Mutations in a minibinder against an N-acetyltransferase domain-containing protein

The binder covers a mixed surface on its target, an N-acetyltransferase domain-containing protein, where helices and strands bring nonpolar side chains together with arginines, and loops add acidic groups. Every structure and binding outcome described here is computed, not measured.

Target sequence: MNTFLETGRLVLRGFTEADADHLLALDNDPDVMRFINGGRPTSREAIQTQTLPRLLHDYPCFGTRGYWAAEEKSTGLFLGWFEFRPLDDHNPAVVELGYRLNKAAWGRGYATEGSRALIHKGFTVLGVERVTANTMAVNTGSRRVMEKAGLTFLRSFTGEWPEAIEGSEQGEVEYELTRVKWVQYA

Starting binder, 69 residues: SMEELLEKAIRAGRKHFPYARLFVEREEDSIKVTFDDYGFTYVFRVKGDNVTYIRNGYLPFTVDEFLRE

Here is the predicted structure of the unmutated complex.
Amino acid sequence: MNTFLETGRLVLRGFTEADADHLLALDNDPDVMRFINGGRPTSREAIQTQTLPRLLHDYPCFGTRGYWAAEEKSTGLFLGWFEFRPLDDHNPAVVELGYRLNKAAWGRGYATEGSRALIHKGFTVLGVERVTANTMAVNTGSRRVMEKAGLTFLRSFTGEWPEAIEGSEQGEVEYELTRVKWVQYA
Amino acid sequence: SMEELLEKAIRAGRKHFPYARLFVEREEDSIKVTFDDYGFTYVFRVKGDNVTYIRNGYLPFTVDEFLRE
Repeated sequence: MNTFLETGRLVLRGFTEADADHLLALDNDPDVMRFINGGRPTSREAIQTQTLPRLLHDYPCFGTRGYWAAEEKSTGLFLGWFEFRPLDDHNPAVVELGYRLNKAAWGRGYATEGSRALIHKGFTVLGVERVTANTMAVNTGSRRVMEKAGLTFLRSFTGEWPEAIEGSEQGEVEYELTRVKWVQYA
Repeated sequence: SMEELLEKAIRAGRKHFPYARLFVEREEDSIKVTFDDYGFTYVFRVKGDNVTYIRNGYLPFTVDEFLRE
């Protein structure tokens, strides 16, 4: 097991190909995927040929992965994953924070807990200077996690959807947290 | 031209990422093109006569392979 960090309740570890069934179940829950693709099913082929290679990618500037499987420490159950990856393979300064958790993990503070731990490690160990995150404007749950993790609203923006999903007409939002602000308010 | 390269990059992205969201951001001397495929983002920059891949690490092909029609 390649443990990246632990919190009070979570283990964040590297993915392996053995996680394919976990990812298939996660990415085929329409409530989980609502603000990602409108709840469209994801094939096993897409998991194995697209999702897993992205999750297994090593970032040279970090010397490790940018996506972490989240397990509940007390049960060993897979809860989903966190993204904490550099925007540039060769520069650790700016990272993107993300999370995709199954419904069993919702409403329990896990996204906030994991995000805060990742941010702490990023600012103190990994050379991170700025954490960014984005989501659909209407995804109030994700925005609340960003706020609880210490990120603040930066801007709104819009994109083209090949197929519109509910709420996409209200656009996207970006949040950020700089190391300078984090030190001031930590 | 940068517009011709932009159109080529967009066609390539729609071919390789048919369900991805597309974001186009114009900068002073370049154009940033982002494909968000199932929450995984791929960012390219069009500048002058070049397209470069500028973040997200993993790309299963080279930029030349990506742009090949």

Each design mutates the baseline, meaning the best binder so far, which is initially the starting sequence. Residues belong to the binder unless marked as the target's.

Design 1. F40Q replaces a strand 3 phenylalanine that rests against target T51, R54, L55 and Y67. Provided F40Q is present, the binder's hold is predicted to loosen sharply. The variant has no reliable placement on the target. A polar amide is probably a poor substitute for a ring in this largely nonpolar patch.

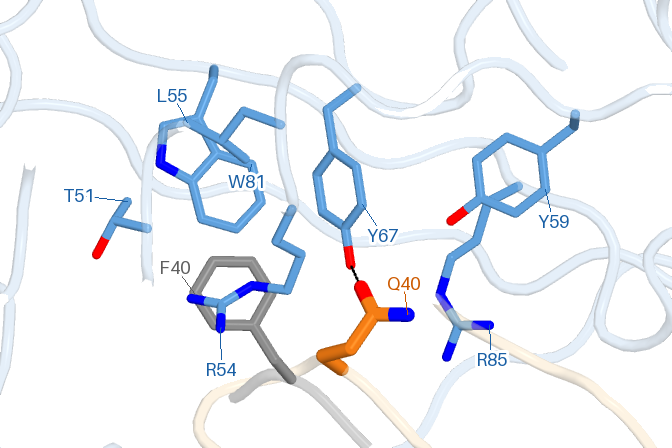
F40Q, with the old side chain gray, the new one orange, and target residues including T51, R54, L55 and Y67 blue. These views use one predicted model apiece and draw its polar contacts as dashes; the description keeps to bonds found in a majority of the models.

Design 2. R21H and F40L change that same ring and a strand 1 arginine that lies against target W161 and forms a salt bridge with target E172. This variant is predicted to bind far less tightly than the baseline. Its position is uncertain. Leucine may underfill the patch and histidine may lose the charge pair, but their effects cannot be separated.

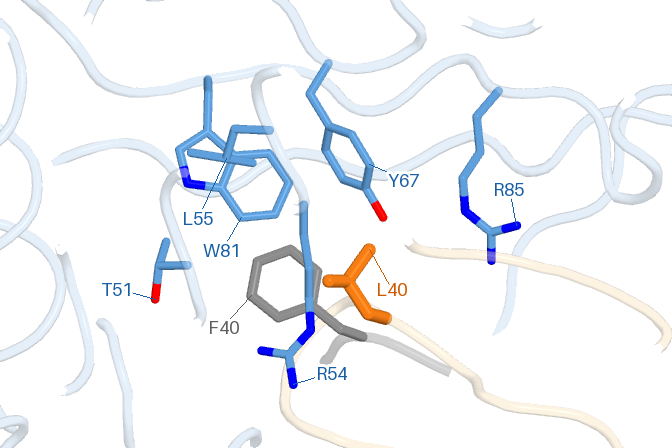
F40L, with the variant laid onto the earlier design's pose, near target T51, R54, L55 and Y67.

Design 3. P18L alters a loop proline that grazes target P162, while F40V shortens the side chain facing target L55 and Y67. If both were made, binding would be expected to suffer badly. No dependable complex emerges. Loss of the ring is a plausible cause, though removing proline may also relax the loop.

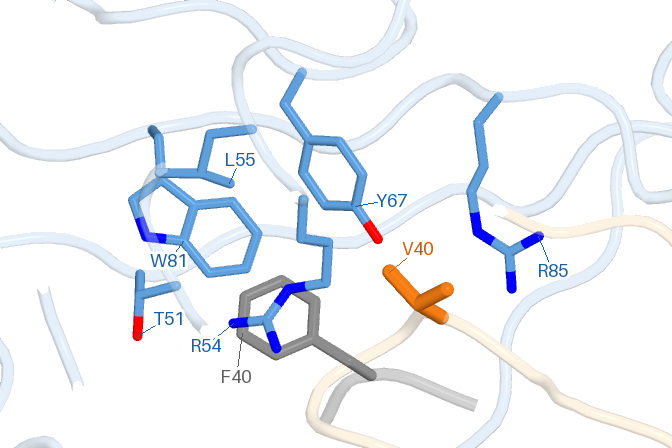
F40V beside target T51, R54, L55 and Y67.

Design 4. R21I alone replaces the arginine that meets target W161 and E172. The thing to know about R21I is that it weakens the predicted interaction. The binder cannot be placed with confidence. Isoleucine offers nonpolar surface, so arginine's charge or reach probably matters here.

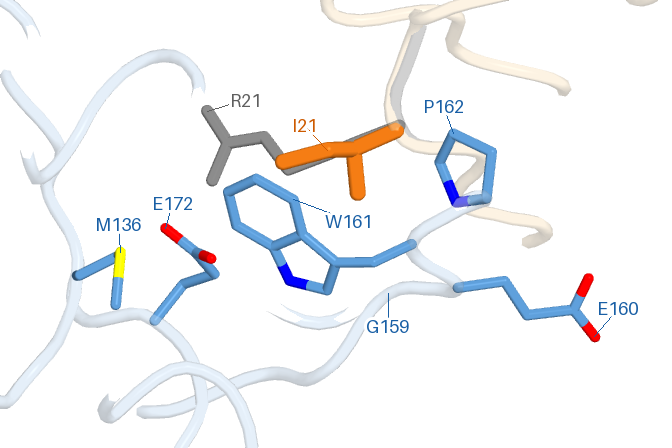
R21I, with the variant laid onto the earlier design's pose, near target W161 and E172.

Design 5. T41Y changes a strand 3 threonine hydrogen-bonded to target R85, and G57N a loop glycine lightly touching target H57, Y59 and D89. With both, the modelled association deteriorates. The arrangement is too uncertain to reveal a cause, though tyrosine could crowd the interface, or the loop could need glycine's flexibility.

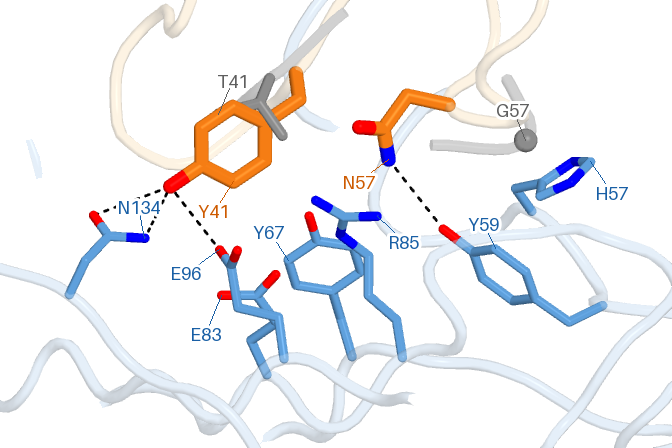
T41Y and G57N near target H57, Y59, R85 and E96.

Design 6. T41K in strand 3 and N56A in a loop replace two residues that hydrogen-bond to target R85. Provided both are present, the hold is predicted to tighten, and this becomes the baseline. K41 forms a salt bridge with target E96 and a hydrogen bond with target N134. A56 nestles against target Y59, L87, D88 and D89, its backbone bonding to target R85 and L87. Binder R55 also pairs with target E96, while approaching the like-charged target R85. Charge pairing and a closer loop fit may both contribute.

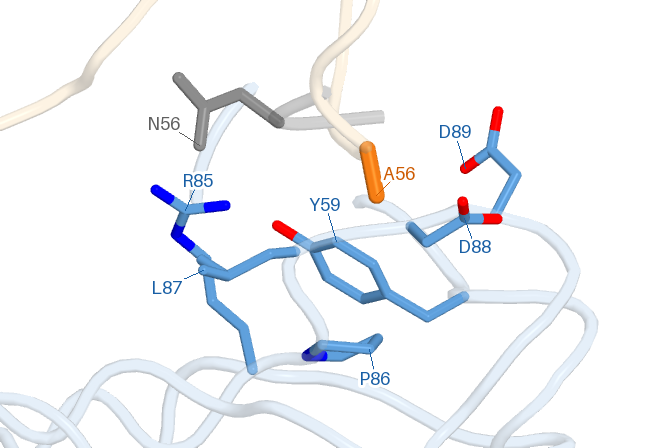
N56A among target Y59, R85, L87, D88 and D89.

Design 7. Y19N changes a loop tyrosine resting on target R40, and F23R a strand 1 ring covering target F157, T158, G159 and E172. This variant is predicted to bind less tightly than the baseline. N19 only brushes target P162. R23 still meets target F157 but brings positive charge near target R155. Lost packing and repulsion are both plausible costs.

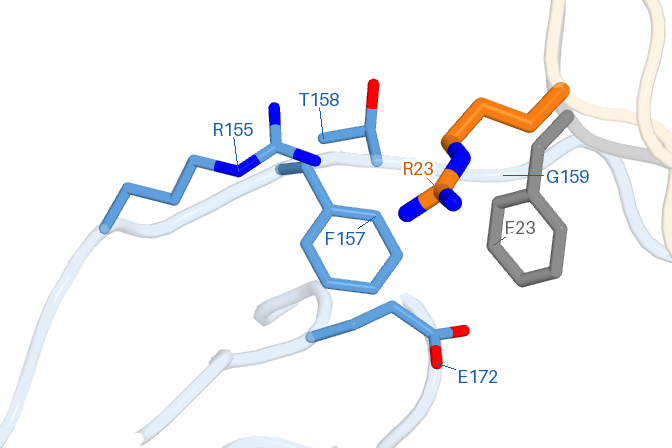
F23R beside target R155, F157, T158, G159 and E172.

Design 8. Y38N replaces a loop tyrosine that leans on target T42 and bonds through its backbone to target R100. If it were made, binding would be expected to improve, so it joins the baseline. N38 keeps the backbone bond and adds hydrogen bonds to target N37 and R40, suggesting that a compact amide suits this polar spot. Elsewhere, F40 reaches target W81, and target R54 trades its contacts with D37 and Y42 for bonds to the backbones of K41 and Y58.

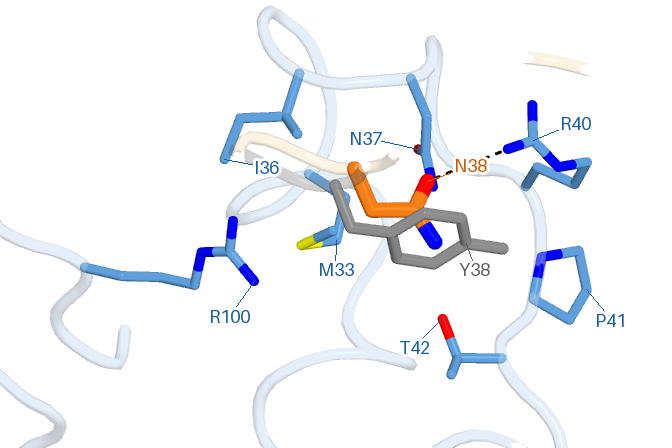
Y38N near target N37, R40, T42 and R100.

Design 9. D37Y changes a strand 2 aspartate that now just skims target Q50, and A56G removes the methyl group beside target Y59 and L87 to D89. The pair leaves the predicted interaction about the same and is not kept. Y37 remains peripheral, while G56 gives up alanine's contacts and bonds through its backbone to target R54. That bond and new packing of Y19 against target E163 may offset the losses.

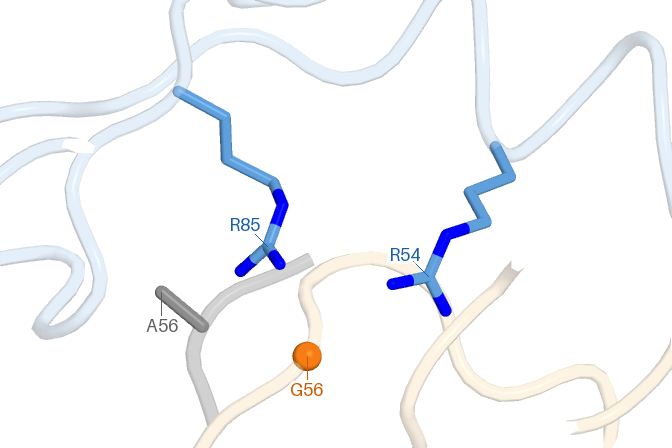
A56G, with the old binder laid onto the new pose, near target R54 and R85.

Design 10. R55W replaces a loop arginine that touches target L87, pairs with target E96 and sits near target R85. With R55W, the modelled association seems to hold, and the baseline stands. W55 lies against target R85. Relief from repulsion may roughly balance the lost salt bridge.

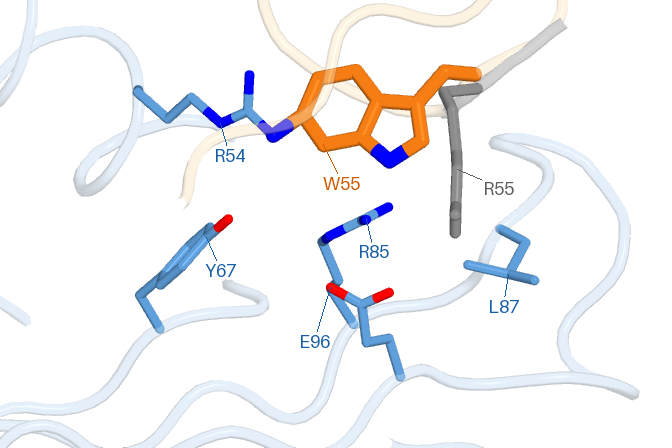
R55W among target R54, R85, L87 and E96.

Design 11. A20I enlarges a loop alanine in faint contact with target E160 and P162, and E25R reverses a strand 1 charge paired with target R155. Provided both are present, the hold is predicted to loosen greatly. The binder shifts, leaving I20 grazing target E163 and R25 without a steady partner. R21 loses its salt bridge to target E172, and L22 its backbone bond to target E160. Either added bulk or charge reversal could displace the strand.

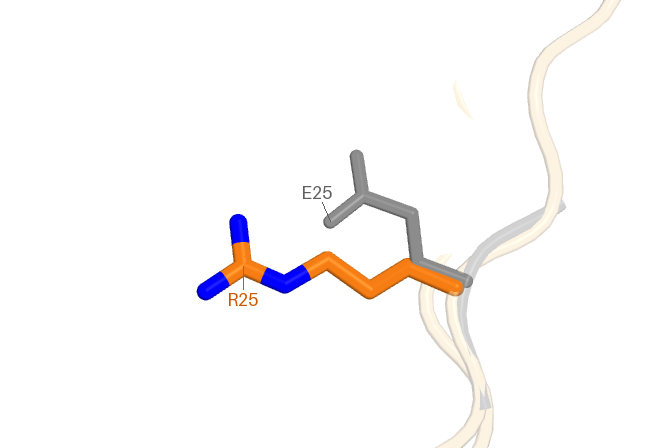
E25R, with the old binder laid onto the new pose and no target residue close enough to draw.

Design 12. Y19L changes the loop residue lying on target R40, and R55D reverses the charge beside target R85 and E96. This variant is predicted to bind more tightly than the baseline and replaces it. L19 keeps the contact with target R40, while D55 forms salt bridges with target R54 and R85. The A56 backbone exchanges its bond to target R85 for one to target H57. Turning repulsion into attraction is a likely explanation, although neither mutation is tested alone.

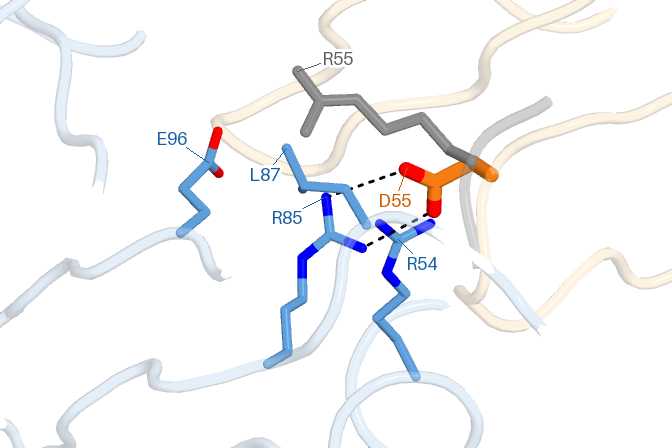
R55D among target R54, R85, L87 and E96.

Design 13. F40V, now alone, replaces the ring contacting target T51, R54, L55, Y67 and W81. If it were made, binding would be expected to weaken severely. Of those partners, V40 retains only target R54. Valine is apparently too short to fill the patch, so nonpolar character alone seems insufficient.

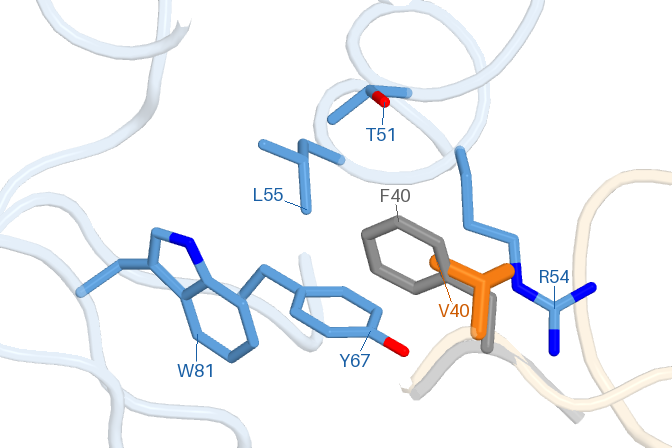
F40V beside target T51, R54, L55, Y67 and W81.

Design 14. L19E puts an acid in place of the loop leucine touching target R40. The thing to know is that it leaves the predicted interaction essentially alone, so L19 stays. E19 keeps that contact and adds a salt bridge and a backbone hydrogen bond to target R40. However, R14 in helix 1 loses its salt bridge to target E160, which may cancel the gain.

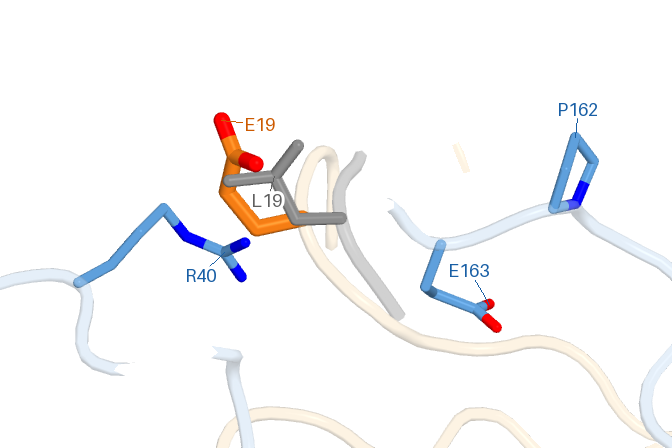
L19E near target R40, P162 and E163.

Design 15. F40E puts a carboxylate where the ring meets target L55, Y67, W81 and their neighbours. With F40E, the modelled association deteriorates steeply. E40 hydrogen-bonds to target T51 and touches target R54 but loses the remaining packing, and Y58 no longer rests on target R54. A polar bond probably cannot repay the loss of nonpolar contact.

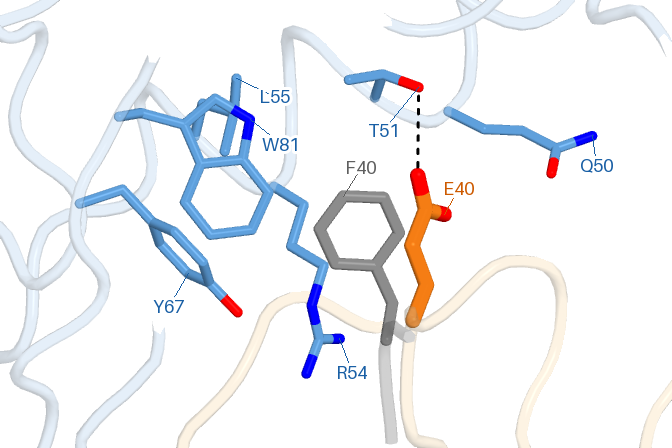
F40E beside target T51, R54, L55, Y67 and W81.

Design 16. L19F changes the loop leucine on target R40, and L22Y a strand 1 leucine that touches target E160 and pairs with its backbone. Provided both are present, the hold is predicted to loosen. The binder moves, bringing F19 against target E45, A46 and Q50, and Y22 against target P162. The backbone pairing disappears, as do the salt bridges of R14 and R21. The larger rings may favor a position that misaligns strand 1.

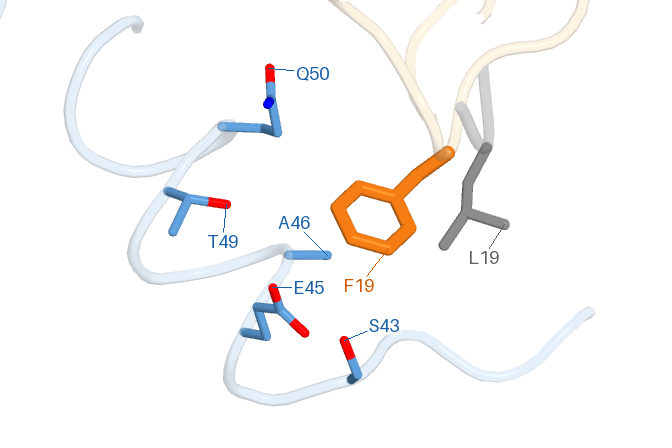
L19F, with the old binder laid onto the new pose, near target E45, A46 and Q50.

Design 17. F23S removes the strand 1 ring covering target F157 to G159 and E172, and N38T replaces the loop amide bonded to target N37 and R40. This variant is predicted to bind far less tightly than the baseline. S23 scarcely reaches target T158 and G159, and T38 keeps only the backbone bond to target R100. D55 also loses its salt bridge to target R54. Lost packing and lost polar bonds may both count.

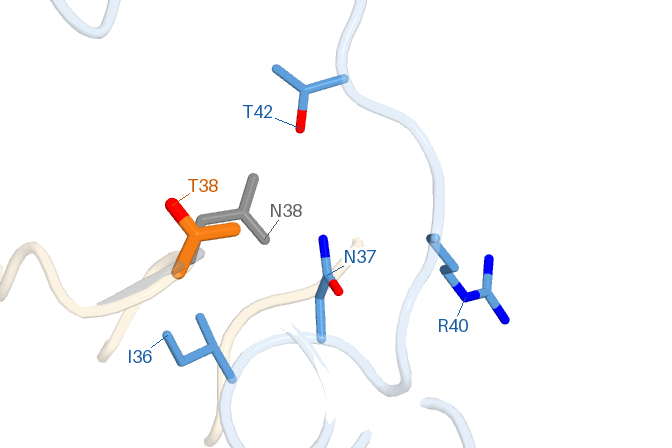
N38T near target I36, N37, R40 and T42.

The best binder overall is design 12, which carries Y19L, Y38N, T41K, R55D and N56A. It is predicted to bind far better than the start, and its interface is modelled with confidence.

Final sequence: SMEELLEKAIRAGRKHFPLARLFVEREEDSIKVTFDDNGFKYVFRVKGDNVTYIDAGYLPFTVDEFLRE

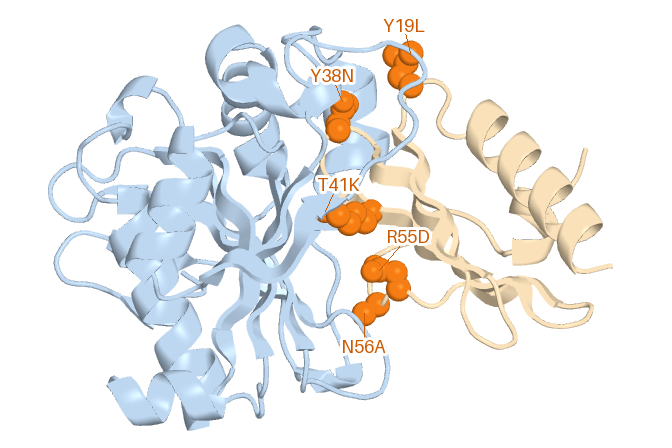
The final complex, with the target pale blue, the binder pale orange, and side chains that differ from the start as orange spheres.

Above all, the predictions favor phenylalanine at binder position 40, filling the patch formed by target T51, R54, L55, Y67 and W81. In strand 1 they favor arginine at 21 for target W161 and E172, and in the loop before strand 3, asparagine at 38 for target N37 and R40. Evidence from paired mutations also supports leucine at 22 with its backbone bonded to target E160, a ring at 23, lysine at 41 for target E96, an acid at 55 for target R54 and R85, and a small residue at 56. Position 19 is more tolerant, accepting leucine or glutamate. The changes to avoid are smaller or polar side chains at 40, positive charge facing target R155, and combinations that pull strand 1 away from target E160 and E172.